# Binder swaps against the gamma-butyrobetaine hydroxylase-like N-terminal domain-containing protein from Acidobacteriota

Target sequence: MDSLTGRRGRDEIEPREISQENNSQMRITWADGRVCNYDAVALRRSCPCAQCVNEWTGQRTLKPEAISDEVEIQDVSVVGRYALNFRWSDGHETGIYSFQYLRDLCELN

Starting minibinder: SSSPYTQADFMKDFIEDVIEENGSEELKSMFEYLIKGDASDESIDKFLRELMKNAGLDPDNPKHFKIFKEMLRAAIKELRAAS

All structures and outcomes here are computed predictions, and none has been confirmed by experiment.

## The binder's N-terminal segment and helix 4

Q: What do the binder swaps S1Y, Y5S and M71I do together?

A: They are predicted to be tolerated, and the starting design remains the incumbent, the best so far on which each mutant is built. In the N-terminal loop, S5 gives up the tyrosine's contact with target Y101, while Y1 grazes target L108. On helix 4, I71 still meets target I96. The pose shifts, so gains and losses elsewhere may cancel.

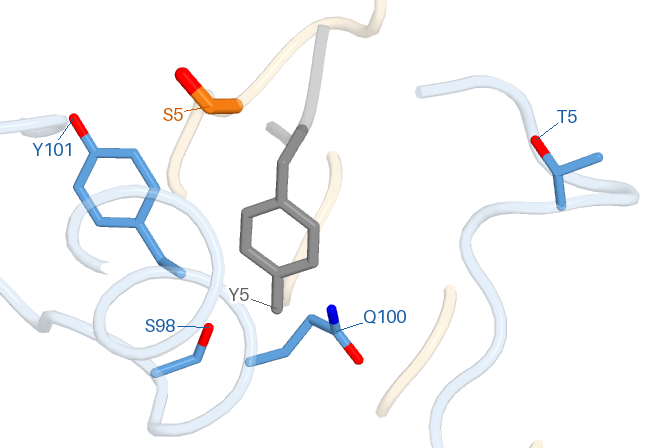
Y5S beside target S98 and Y101, with the old side chain gray, the new one orange and target residues blue. The close-ups each come from a single predicted structure, whose polar contacts are dashed; the description keeps to bonds found in a majority of the models.

Q: How does the mutant with Q7R on helix 1 and E70W on helix 4 fare?

A: Predicted binding is far weaker, and the complex cannot be placed reliably. Binder Q7 lay against target P48 and C49, where a longer, charged arginine may not fit. Binder E70 had no stable contact, but the bulky tryptophan could also contribute.

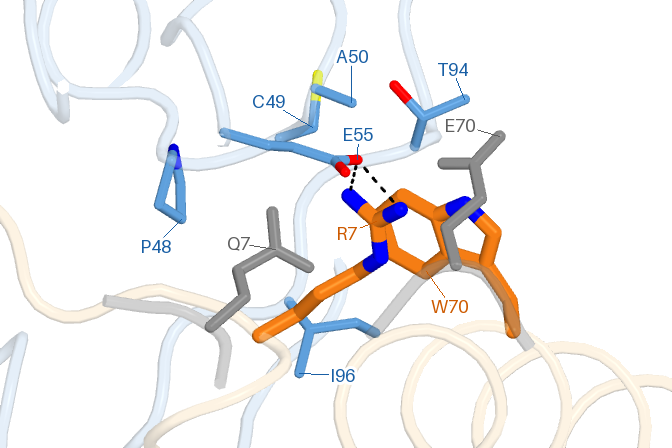
Q7R and E70W near target P48, C49, E55 and T94.

Q: What follows from K12S on helix 1 with the loop swap L57Y?

A: The pair is predicted to be severely damaging, leaving the binding mode uncertain. Binder K12 had no lasting partner, whereas L57 touched target V79. A large ring with a polar tip may suit that hydrophobic spot poorly.

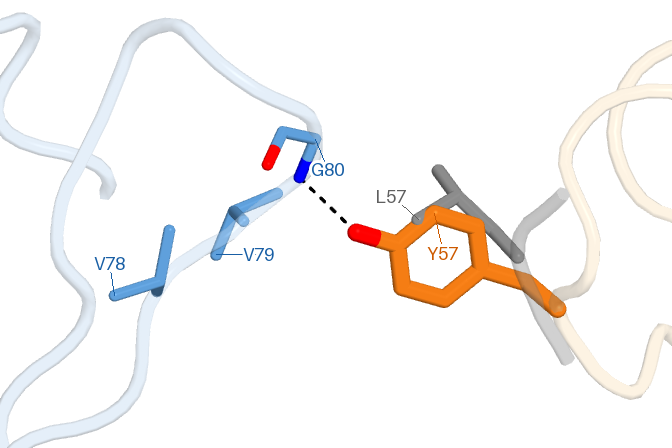
L57Y beside target V78, V79 and G80.

Q: What happens with Q7A and the helix 4 swap K77E?

A: This mutant is predicted to bind worse, with no dependable pose. Alanine removes most of the side chain that met target P48 and C49, and glutamate reverses a charge beside target W56. Either could be responsible.

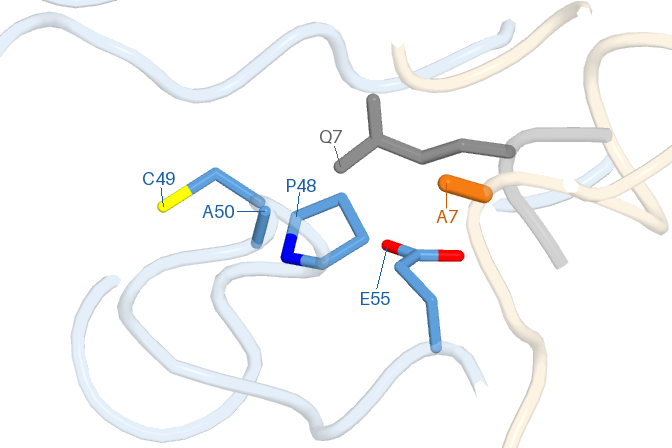
Q7A near target P48, C49 and A50.

Q: How do D13V and D17W, both on helix 1, affect the design?

A: Predicted affinity is about unchanged, and neither swap is kept. Binder V13 loses the aspartate's contact with target L4 and hydrogen bond to target T5. Perhaps in compensation, W17 rests against target I13 and Y82, where D17 only brushed the tyrosine, and binder E21 gains a salt bridge to target R10.

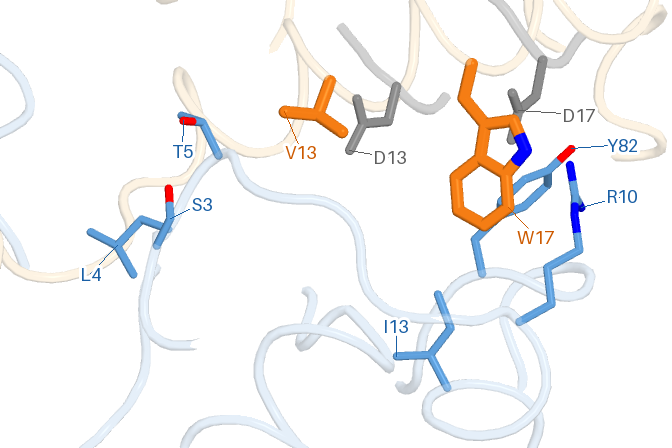
D17W and D13V among target L4, T5, I13 and Y82.

## The target's E55–W56 loop and hydrophobic patch

Q: What is the effect of S2P with the helix 4 swaps A74V and E78Q?

A: Predicted affinity increases greatly, making this mutant the incumbent. Binder V74 sits against target E55, which alanine hardly reached. Binder Q78 hydrogen-bonds to that residue's backbone and leans on target W56, whereas E78 made no stable contact. A neutral amide can donate a hydrogen bond and plausibly approaches an acidic residue more easily.

Binder T6 and A8 also engage target E55, and binder Q7 reaches target G95. Binder P2 has no steady partner, but no swap is isolated here.

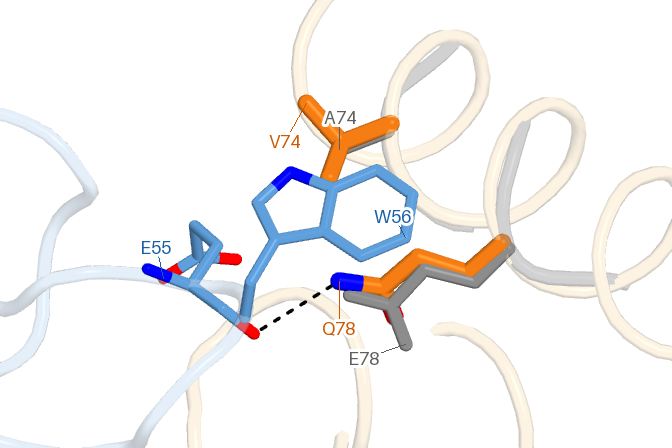
E78Q and A74V at target E55 and W56, with the old binder laid onto the new pose.

Q: How does this incumbent respond to D13N, L57V and F68W?

A: It is predicted to bind more weakly. Binder position 13 lets go of target S3 and L4, and position 57 trades target V79 for Y82. On helix 4, W68 keeps target V79 but loses I96. These losses may outweigh a regained contact between binder Y5 and target Y101.

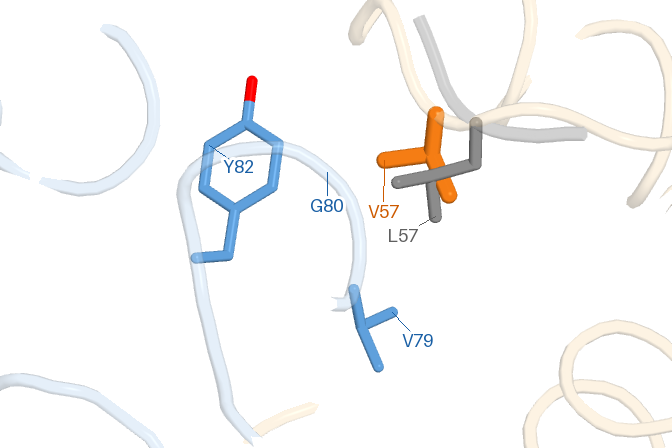
L57V beside target V79, G80 and Y82.

Q: What about Y5W, A8H and V74R?

A: Predicted affinity decreases. Binder W5 reaches target S98 and Y101, and R74 adds target A50 and a salt bridge to E55. Binder H8 touches target E55 but lacks alanine's backbone hydrogen bond to it. These contacts, mostly gains, do not readily explain the decline.

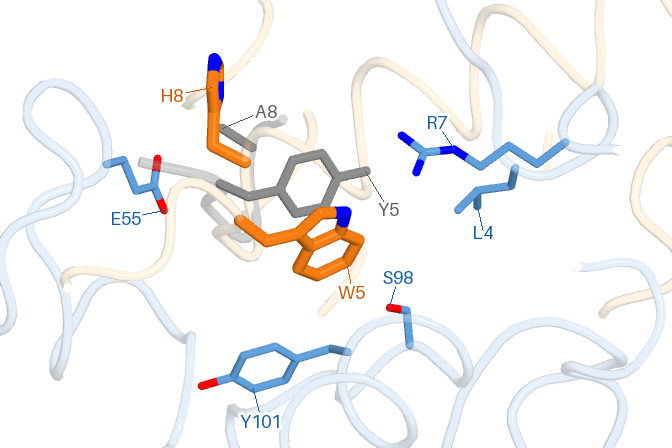
Y5W and A8H near target E55, S98 and Y101.

Q: How do T6E, V18I and I67Y compare with the incumbent?

A: The mutant is predicted to bind far worse, and its placement is unreliable. Binder T6 lay against target E55, which could repel a glutamate. Binder I67 rested on target T94 and I96, where tyrosine may be too large. Binder V18 only skimmed target Y82.

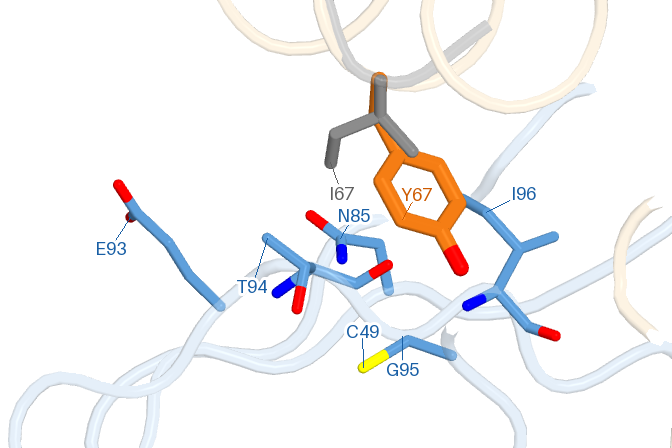
I67Y near target T94, G95 and I96, with the mutant laid onto the earlier design's pose.

Q: What results from F10I and V74I?

A: Predicted binding is much weaker. On helix 1, F10 spanned target L4, Y82, I96 and S98. Isoleucine keeps the last two and adds target P48, suggesting that the ring's reach matters. Binder I74 still meets target E55, while binder I67 loses target T94. New contacts from binder residues 5 to 7 apparently fail to compensate.

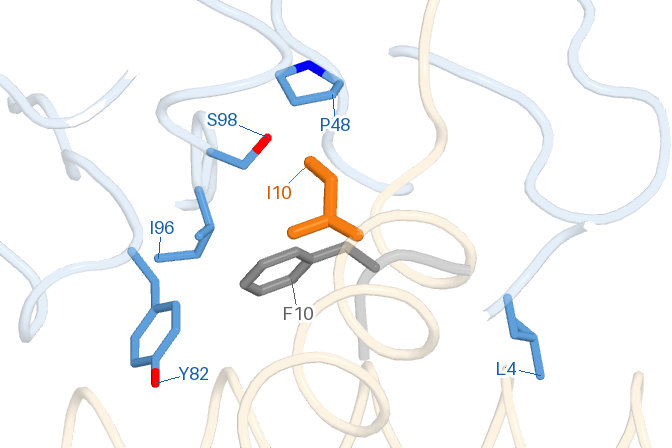
F10I among target L4, P48, Y82, I96 and S98.

## Helix 1 beside target L4 and R81

Q: What do Y5I and E21R change?

A: Predicted binding stays about level, so the incumbent stands. Binder I5 grazes target P48, where Y5 had no stable contact. Binder R21 replaces a salt bridge to target R81 with neighbouring positive charges. The contacts do not show why this costs so little.

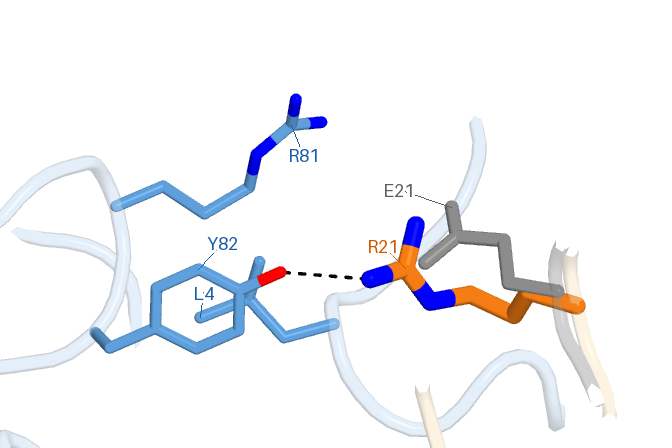
E21R near target L4, R81 and Y82.

Q: How does the pairing of D17E and K77E turn out?

A: It is predicted to be advantageous, and both swaps carry forward. Binder D17 touched target L4 and paired with target R81, but sat near the target's acidic D2. The longer E17 instead hydrogen-bonds to the backbone of target L4, possibly easing that repulsion. Binder E77 contacts target W56 as lysine did, which hints that Q7A caused the earlier loss with K77E, though the background differs.

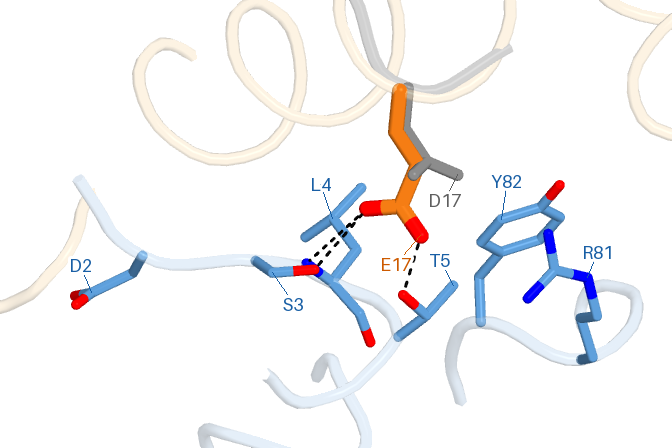
D17E beside target D2, L4 and R81.

Q: What comes of D13E, F14L and L57I?

A: This mutant is predicted to bind more tightly and becomes the incumbent. Each position keeps its target partners: L4 for E13, L4 and Y82 for L14, and V79 and Y82 for I57. The visible gain is at binder Y5, which meets target P48 and hydrogen-bonds to the backbones of target I96 and S98. Subtle repacking may allow this, but no single swap can be credited.

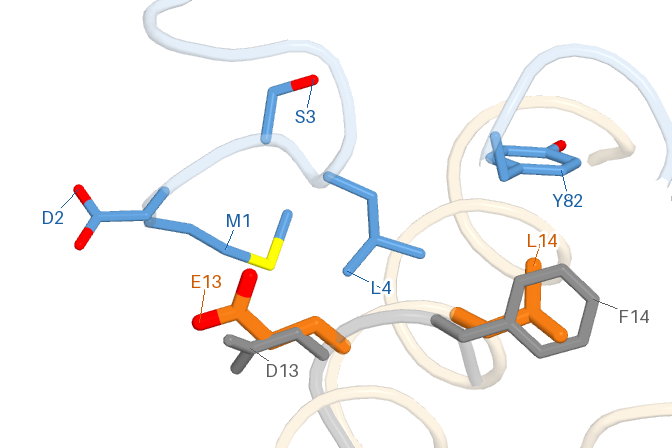
D13E and F14L near target S3, L4 and Y82.

## Polar side chains across the interface

Q: How do Q7N, E17D and Q78E fare?

A: Predicted affinity decreases sharply. Binder N7 retains hydrogen bonds to the backbones of target T94 and I96 but loses target G95. Binder D17 lacks the salt bridge to target R81 that E17 makes in this incumbent. Binder E78 forfeits its hydrogen bond to the backbone of target E55 and brings a like charge close to that residue. Binder Y5 and H64 also lose hydrogen bonds, so the damage may be cumulative.

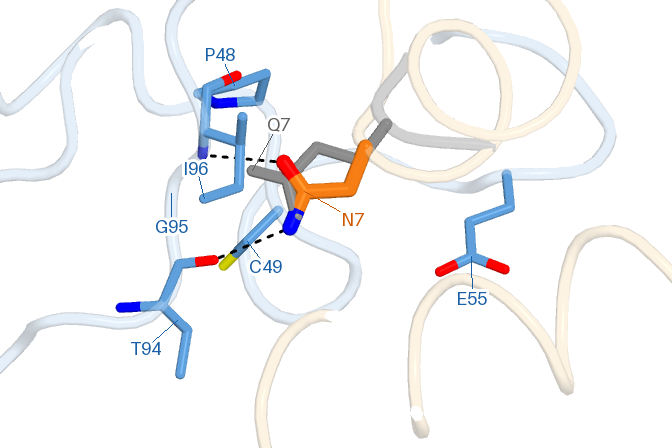
Q7N among target P48, C49, T94, G95 and I96.

Q: What happens with E16K on helix 1 and E32D on helix 2?

A: The pair is predicted to be tolerated and is not kept. Binder position 16 goes from brushing target M1 to brushing target D2, and position 32 has no steady contact either way. Both seem peripheral.

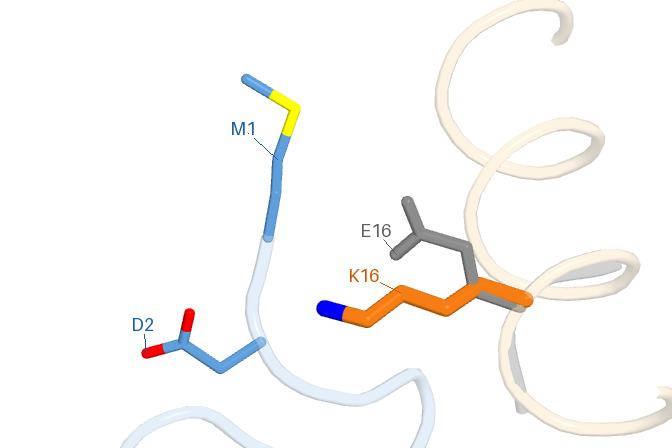
E16K near target M1 and D2.

Q: What do T6N, K63M and A81G do?

A: Together they are predicted to be damaging. Binder N6 still touches target E55. On helix 4, uncharged M63 loses lysine's salt bridge to target E93 and hydrogen bond to target N85, while G81 loses target W56. These helix 4 losses are the likelier cause.

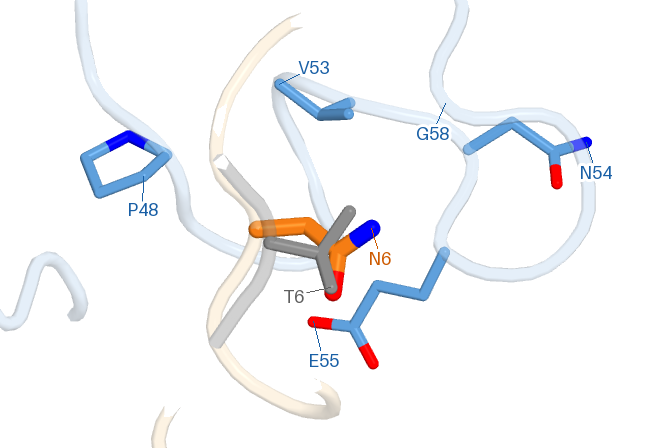
T6N beside target V53, N54 and E55.

## The whole interface

The best design carries S2P, D13E, F14L, D17E, L57I, A74V, K77E and E78Q. It is predicted to bind far better than the start, with a confidently modelled interface.

Final sequence: SPSPYTQADFMKELIEEVIEENGSEELKSMFEYLIKGDASDESIDKFLRELMKNAGIDPDNPKHFKIFKEMLRVAIEQLRAAS

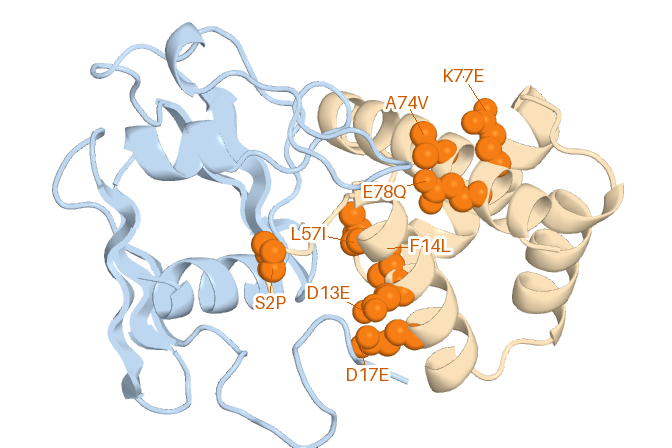
The final complex, with the target pale blue, the binder pale orange and side chains that differ from the start as orange spheres.

The predictions favor a hydrophobic centre over target L4, V79, Y82 and I96, supplied by binder aromatics F10 and F68 and nonpolar L14, I57, I67 and M71. They favor glutamines at binder positions 7 and 78 and tyrosine at 5, all hydrogen-bonding to the target backbone, with compact V74 and A81 against target E55 and W56. At the edges, they favor binder E17 near target L4 and R81, and binder K63 beside target E93.

Because swaps came in groups, what to avoid is inferred: tyrosine at binder position 57 or 67, loss of the ring at 10, replacement of Q7 or K63, and acidic side chains at 6 or 78 facing target E55.